Biochemist: The target is the FAD assembly factor SdhE from Alphaproteobacteria: MTGDAELETRRKRLLYRSVYRGNKENDILLGQFARAHIAEFGIAELDQYERLLDTGDNEIFDWITGKVEVPTEADTPVLRKLLAFRVRF

The starting binder is a nanobody, numbered sequentially along its chain: DVQLVESGGGLVQPGGSLRLSCAASGDISRLYRVGWYRQAPGKQRELVATIYMGGRTVYADSVKGRFTISRDNAKNTVYLQMNSLRPEDTAVYYCNAIELSGLGSTNEYWGQGTLVTVSS

In silico complex, binder last:
Amino acid sequence: MTGDAELETRRKRLLYRSVYRGNKENDILLGQFARAHIAEFGIAELDQYERLLDTGDNEIFDWITGKVEVPTEADTPVLRKLLAFRVRF
Amino acid sequence: DVQLVESGGGLVQPGGSLRLSCAASGDISRLYRVGWYRQAPGKQRELVATIYMGGRTVYADSVKGRFTISRDNAKNTVYLQMNSLRPEDTAVYYCNAIELSGLGSTNEYWGQGTLVTVSS
Repeated sequence: MTGDAELETRRKRLLYRSVYRGNKENDILLGQFARAHIAEFGIAELDQYERLLDTGDNEIFDWITGKVEVPTEADTPVLRKLLAFRVRF
Repeated sequence: DVQLVESGGGLVQPGGSLRLSCAASGDISRLYRVGWYRQAPGKQRELVATIYMGGRTVYADSVKGRFTISRDNAKNTVYLQMNSLRPEDTAVYYCNAIELSGLGSTNEYWGQGTLVTVSS
């Protein structure tokens, strides 16, 4: 088991994916969220967050803004944290 | 550049109602979020309510069920309907808007504030 080292490597990878999606709006929104929260994520939260990051940029933006309601299968504790997170400017 | 002008503040008795308006100088449907903050004397500014461009709303726990944020795109105005007002709602209320530019930057706009006083 490579416990803490493996988790930290995963956190760095998912932080990178949050900041460098290539969509300017979502880079800001997910980048700030990840910087604020990723260090506190354990295995379960990292699993939820990785699945969220696998979702398309427009779909995430539409959930954050409320254009599209979050489907039941995507409604995780991590997504709820994202929706409650207030991006600062 | 977006300018925000608040109106509708005033003196009201506990249990009363007020509606605040935030008129924007541009198309509010393009603003990522528009919201109301308040600052009571000696306290930090706190979020009251937000409406996102897709219609999602968020409320502070202290105002849920009493305040309603809404948007009228034709009038470029966001409203805060405040019902069942309490003395602790006394504050200067500020309109805030966030614009996400397509160039990877963001713009934040603030109004000048409107005073709400809840007192008998």

Structural biologist: Every structure and binding outcome here is a prediction from modeled complexes, not a measurement.

Biochemist: Are Ile98Ala, Gly102Ala and Thr106Val, together in the binder's CDR3, likely to make it stickier?

Structural biologist: No, likely far less sticky, with no reliable binding pose. In the baseline, our best design so far, Ile98 and Thr106 pack against target Phe89, while Gly102 grazes target Lys24 and Glu25. Alanine may leave Phe89 poorly covered, but the three effects can't be separated.

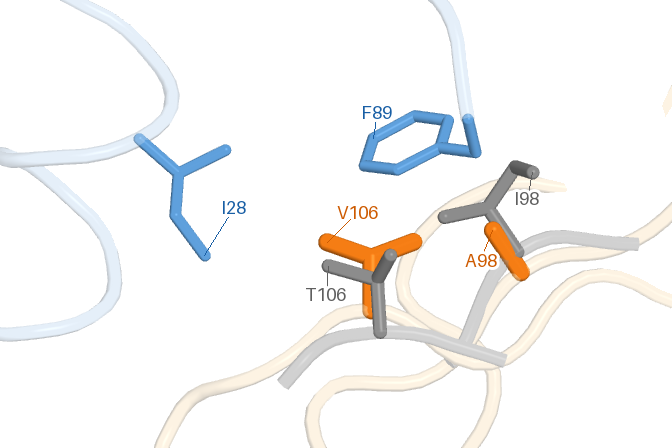
Thr106Val and Ile98Ala overlaid on the baseline pose near target Ile28 and Phe89, with old side chains gray, new ones orange and target residues blue. The close-ups each come from a single predicted structure, whose polar contacts are dashed; a bond that most other predictions lack is treated as absent in the text.

Biochemist: If the baseline acquires Gly55Ser and Arg56Met in CDR2 and Gly104Asp in CDR3, which way would binding move?

Structural biologist: Sharply downward, most likely; no convincing complex emerges. Binder Gly55 and Arg56 ordinarily form backbone hydrogen bonds with target Thr65. Arg56 also bonds to the backbones of target Ile64 and Leu83 and rests against Leu83, whereas Gly104 only skims the target. Methionine lacks arginine's hydrogen-bond donors, though replacing either glycine could also hurt.

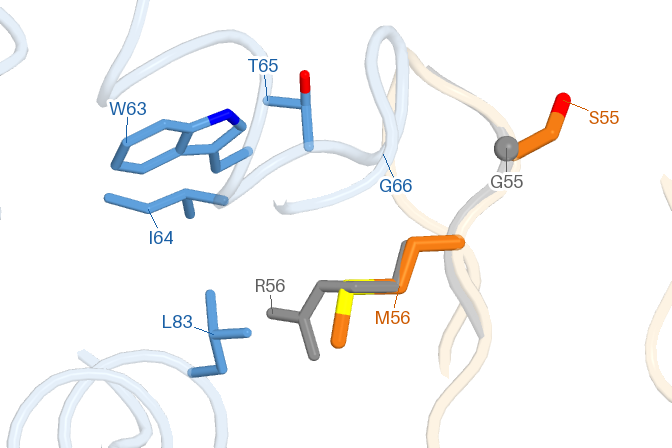
Arg56Met and Gly55Ser overlaid on the baseline pose near target Ile64, Thr65 and Leu83.

Biochemist: Would Arg33Gln, in CDR1, likely compromise the binder's hold?

Structural biologist: Unlikely; the hold would probably tighten, so this mutant becomes the baseline. Binder Arg33 bonds to the backbone of target Val87 but lies against target Arg86, positive beside positive. Neutral glutamine makes no lasting contact, so relief of repulsion is the plausible gain. Binder Leu100 trades target Phe89 for Ile28, binder Leu47 leaves Arg86, and binder Thr106 picks up target Val87 and the Arg88 backbone.

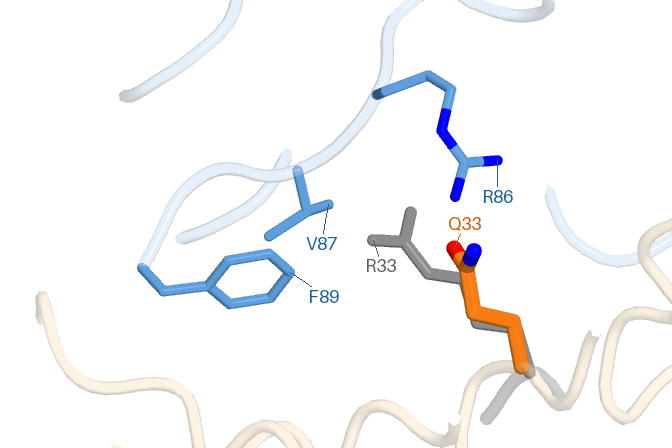
Arg33Gln beside target Arg86, Val87 and Phe89.

Biochemist: Is Tyr52Thr in CDR2, with Gly102Ile and Thr106Asp in CDR3, an upgrade?

Structural biologist: No, a large predicted downgrade, without a trustworthy pose. Threonine may be too short to replace binder Tyr52 against target Thr65, and aspartate puts a charge where Thr106 meets the target's nonpolar Val87 and Phe89. Gly102 has no stable contact to lose, but isoleucine could constrain the loop.

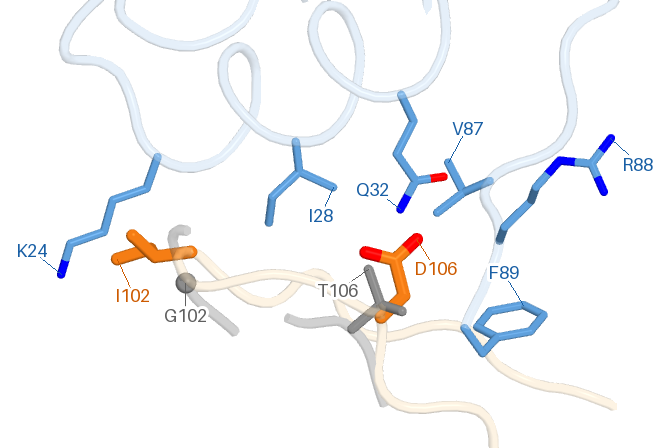
Thr106Asp and Gly102Ile overlaid on the baseline pose near target Lys24, Val87 and Phe89.

Biochemist: Might Tyr32Ile in CDR1, with Gly102Trp and Thr106Tyr, make the binder stickier?

Structural biologist: No, likely much less sticky, and its placement is uncertain. Binder Tyr32 nestles among target Leu29, Phe61, Ile64, Thr65 and Val87. Isoleucine may not fill that largely hydrophobic site, and two new aromatic side chains could crowd CDR3.

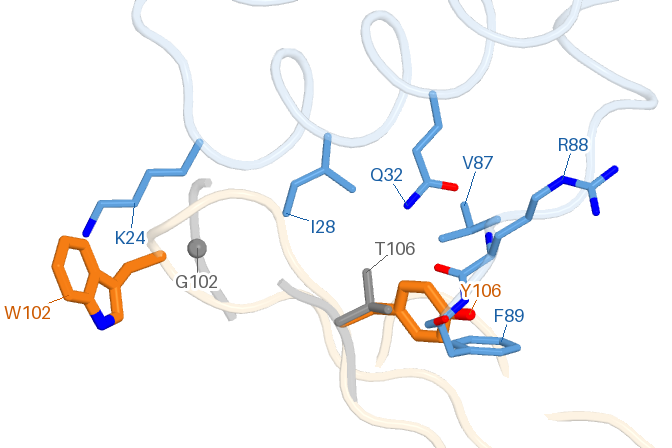
Thr106Tyr and Gly102Trp overlaid on the baseline pose near target Ile28, Val87 and Phe89.

Biochemist: Where would binding go with Arg56Leu alone?

Structural biologist: Steeply downward, most likely, with no dependable pose. This time a single substitution is responsible. Leucine could in principle pack against target Leu83, but its side chain cannot donate hydrogen bonds to the backbone of Ile64 or Leu83. I infer that this site needs arginine's reach and polar tip.

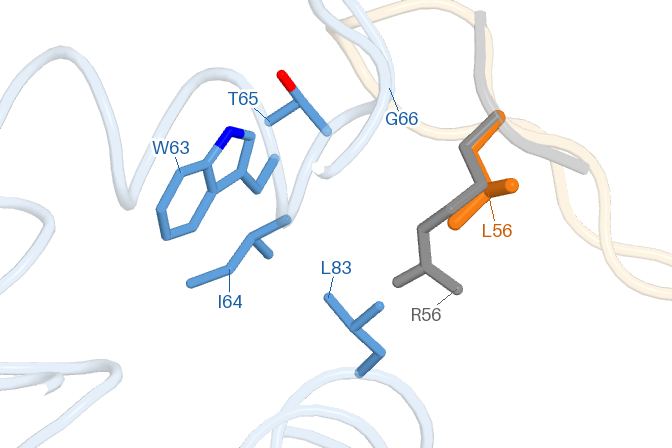
Arg56Leu overlaid on the baseline pose near target Ile64, Thr65 and Leu83.

Biochemist: Would Tyr32Leu, with Leu100Val and Ser105Gly in CDR3, compromise the hold?

Structural biologist: Yes, likely severely; the model finds no credible arrangement. Binder Tyr32 loses its ring, and Leu100, which lies against target Glu25, Ile28 and Leu29, gets shorter. Ser105 only brushes Ile28. Underfilling the hydrophobic surface around Leu29 is a reasonable explanation, though no substitution is isolated.

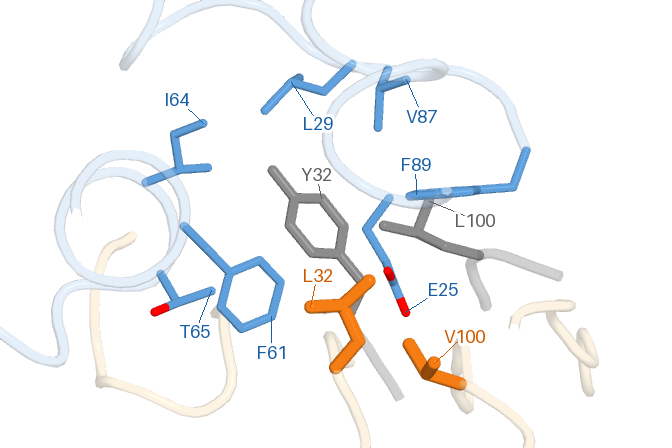
Tyr32Leu and Leu100Val near target Glu25, Leu29, Phe61 and Ile64.

Biochemist: Is Glu108Met, in CDR3, an upgrade?

Structural biologist: No, more of a sidegrade by prediction, so the baseline stays. Glutamate and methionine both lean on target Phe89. That contact appears indifferent to whether the side chain is charged.

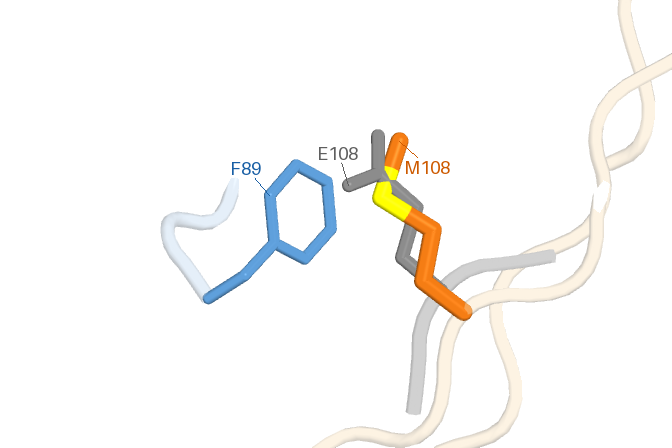
Glu108Met beside target Phe89.

Biochemist: Are Ile98Leu, Leu100Phe and Ser105Gly, all in CDR3, likely to add stickiness?

Structural biologist: Yes, likely stickier, and all three carry forward. Binder Phe100 keeps leucine's contacts with target Glu25, Ile28 and Leu29 and also reaches Phe61. Position 98 gives up target Phe89 for a light touch on Val87, and position 105 still grazes Ile28. Binder Leu47 regains target Arg86, binder Ser101 makes a backbone hydrogen bond to target Lys24, and binder Thr106 trades Val87 and Arg88 for Ile28. The larger ring may fill the site better, but credit belongs to the set.

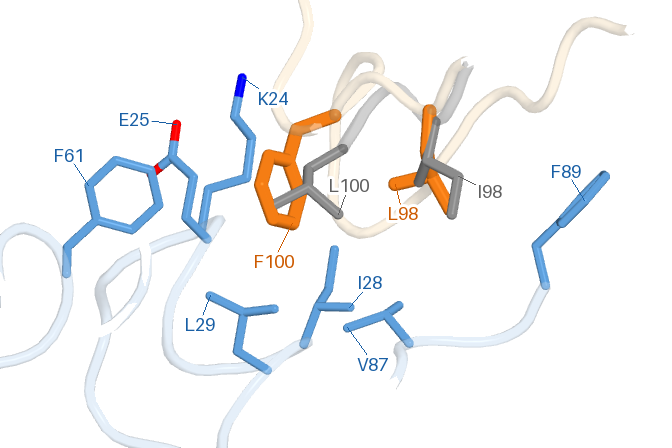
Leu100Phe and Ile98Leu near target Ile28, Leu29, Phe61 and Phe89.

Biochemist: Suppose CDR3 acquires Gly102Asp, Gly104Ser and Gly105Ser. Which way does binding move?

Structural biologist: Probably nowhere; it stays about flat, and we keep the baseline. Binder Asp102 only skims target Lys24, as glycine does, despite their opposite charges. Position 104 loses its faint contacts, and 105 still brushes target Ile28. This stretch seems peripheral.

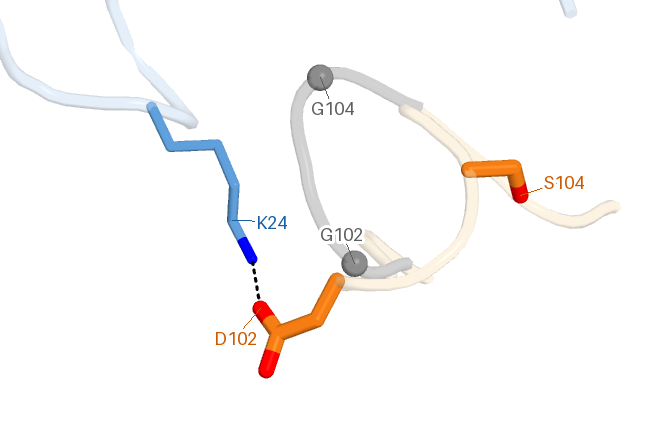
Gly104Ser and Gly102Asp near target Lys24, with the baseline overlaid on the mutant's pose.

Biochemist: Would Gly54Tyr, in CDR2, loosen the hold?

Structural biologist: Yes, it would likely loosen it. Binder Gly54 makes backbone hydrogen bonds with target Thr65 and Lys67. Tyrosine keeps only the first, while packing against Thr65, Gly66 and Lys67. Binder Arg56 gains packing on target Ile64 and binder Asn96 bonds to target Arg86, but Arg56 loses its backbone bond to Thr65, Met53 leaves target Phe61, and Ser101 lets go of Lys24. The added bulk seems to disturb the backbone pairing.

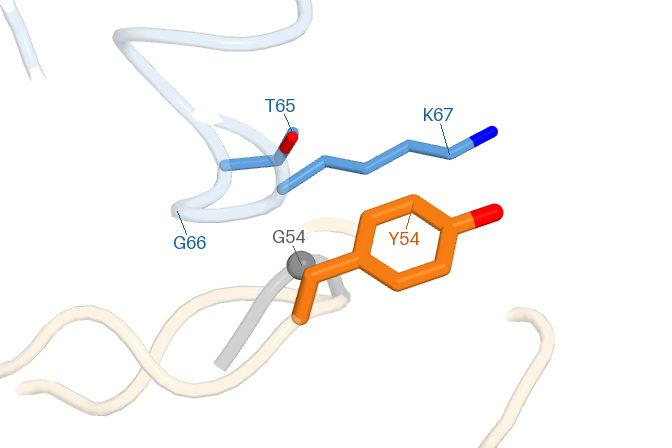
Gly54Tyr beside target Thr65, Gly66 and Lys67.

Biochemist: Is the combination of Tyr32Asp, Tyr52Phe and Gly102Arg an upgrade?

Structural biologist: No, a major predicted downgrade, with no well-defined pose. Aspartate puts a charge where binder Tyr32 meets target Leu29, Phe61 and Ile64, making it my main suspect. Phe52 retains the ring that contacts target Thr65, though Arg102 might repel target Lys24.

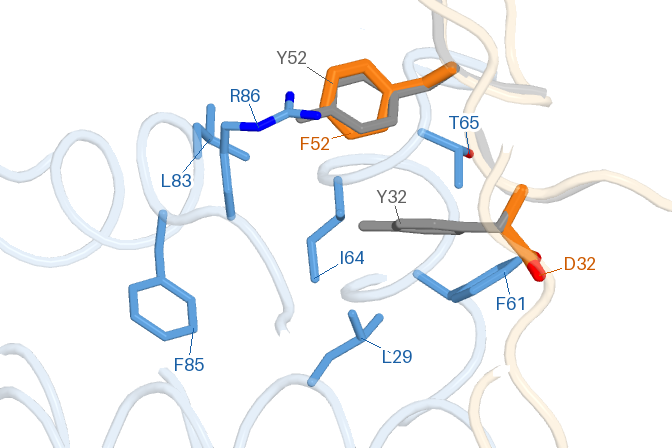
Tyr32Asp and Tyr52Phe overlaid on the baseline pose near target Leu29, Phe61, Ile64 and Thr65.

Biochemist: Is Thr106Ile by itself likely to make the binder stickier?

Structural biologist: No, likely about unchanged, so threonine stays. Isoleucine keeps the contacts with target Ile28 and Phe89 and adds Val87. The site accepts a more hydrophobic side chain without apparent reward.

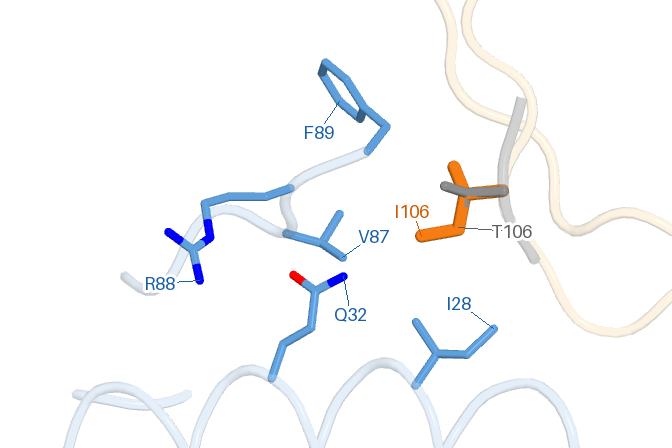
Thr106Ile beside target Ile28, Val87 and Phe89.

Biochemist: With Thr50Pro and Val58Asp in CDR2, plus Gly102Ser, which way would binding go?

Structural biologist: Upward, most likely, making this the new baseline. None of the three new residues touches the target consistently, and position 102 loses its slight contact with Lys24. Elsewhere, binder Tyr32 and Phe100 gain target Phe89, while framework Tyr37 loses its hydrogen bond to target Arg86. The effect may be indirect, through loop shape; the contacts don't settle it.

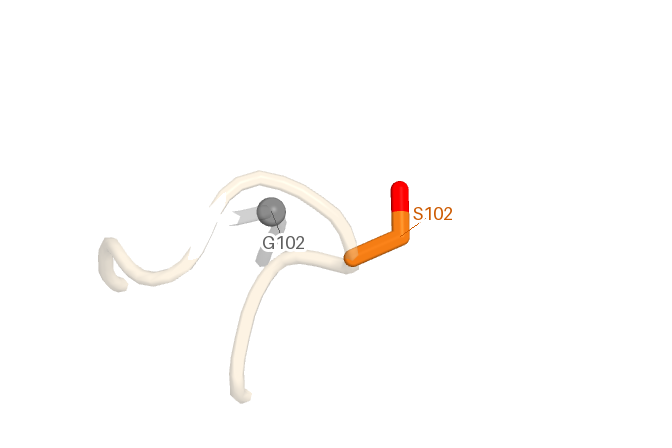
Gly102Ser, with the previous baseline overlaid on the mutant's pose and no target residue close enough to draw.

Biochemist: Would Met53Ser in CDR2, with Ser101Val and Thr106Ile in CDR3, compromise the hold?

Structural biologist: Unlikely; it probably stays about the same, and the baseline stands. Binder Met53 packs against target Phe61 and Thr65, whereas serine only brushes Thr65. Val101 grazes target Lys24, and Ile106 adds target Ile28 and Val87. Binder Phe100 picks up Phe61, but it and Tyr32 lose Phe89. Gains and losses may cancel.

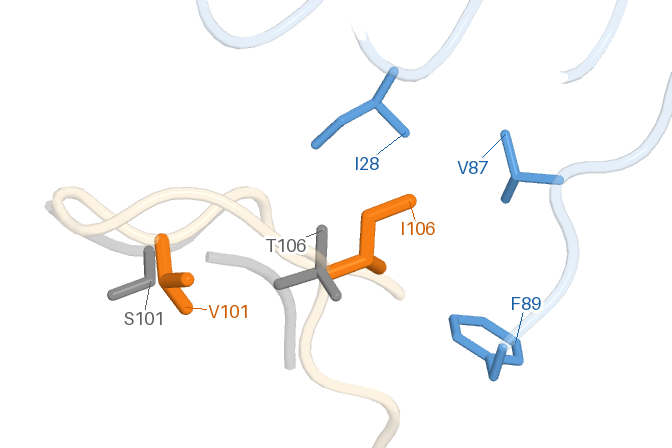
Thr106Ile and Ser101Val with target Ile28, Val87 and Phe89.

Biochemist: Is Met53Tyr with Arg56Tyr and Thr106Val an upgrade?

Structural biologist: No, a steep predicted downgrade, lacking any reliable pose. Tyrosine probably cannot reproduce binder Arg56's bonds to the target backbone, consistent with the leucine and methionine mutants. Tyr53 might also crowd target Phe61 and Thr65, and Val106 has an unknown effect beside target Phe89.

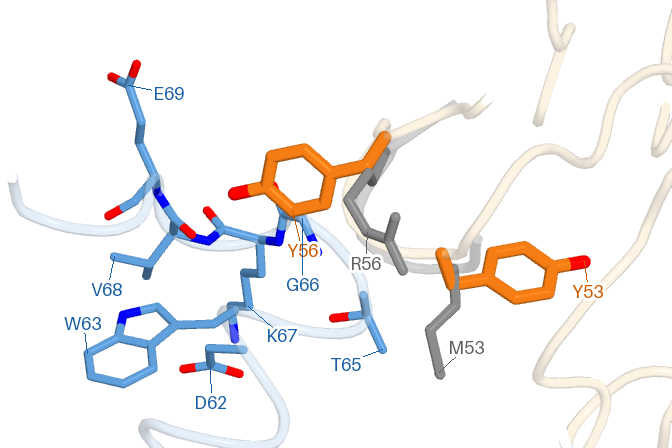
Arg56Tyr and Met53Tyr overlaid on the baseline pose near target Trp63, Thr65 and Lys67.

Biochemist: Which design is best overall?

Structural biologist: The one carrying Arg33Gln, Thr50Pro, Val58Asp, Ile98Leu, Leu100Phe, Gly102Ser and Ser105Gly. It has a confidently modeled interface and is predicted to bind far better than the start.

Its sequence is: DVQLVESGGGLVQPGGSLRLSCAASGDISRLYQVGWYRQAPGKQRELVAPIYMGGRTDYADSVKGRFTISRDNAKNTVYLQMNSLRPEDTAVYYCNALEFSSLGGTNEYWGQGTLVTVSS

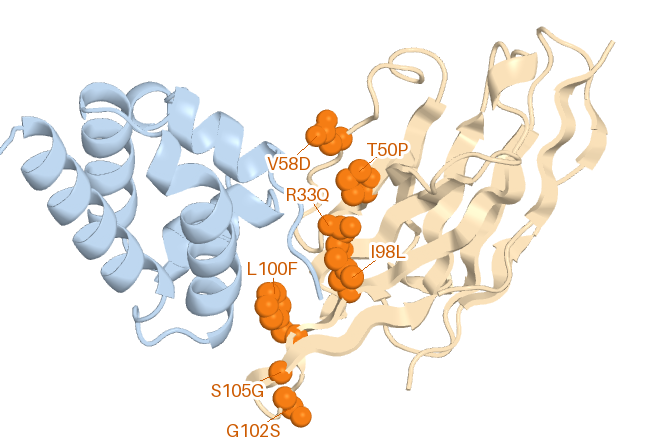
The final complex, with the target pale blue, the binder pale orange and side chains that differ from the start as orange spheres.

Biochemist: So what does this target want from a binder?

Structural biologist: The predictions favor backbone hydrogen bonding alongside hydrophobic packing. Binder Gly54, Gly55 and Arg56 pair with the backbone of target Thr65, flanked by Tyr52 and Met53. Keep that turn compact, and keep arginine at 56 to reach the backbones of target Ile64 and Leu83.

They also favor large rings at binder positions 32 and 100, covering target Ile28, Leu29, Phe61, Ile64 and Phe89 between them, although that evidence comes from combined substitutions. Leu98 and Thr106 complete the packing around Phe89, with isoleucine tolerated at 106. Near target Arg86, where framework Leu47 rests, neutral glutamine is preferred to arginine at binder position 33.

Avoid positive charge there, bulk at 54 and replacing Arg56, and be wary of shrinking or charging position 32. Small polar residues at 102, 104 and 105 appear tolerated, while extra hydrophobicity at 106 or 108 brings no predicted benefit.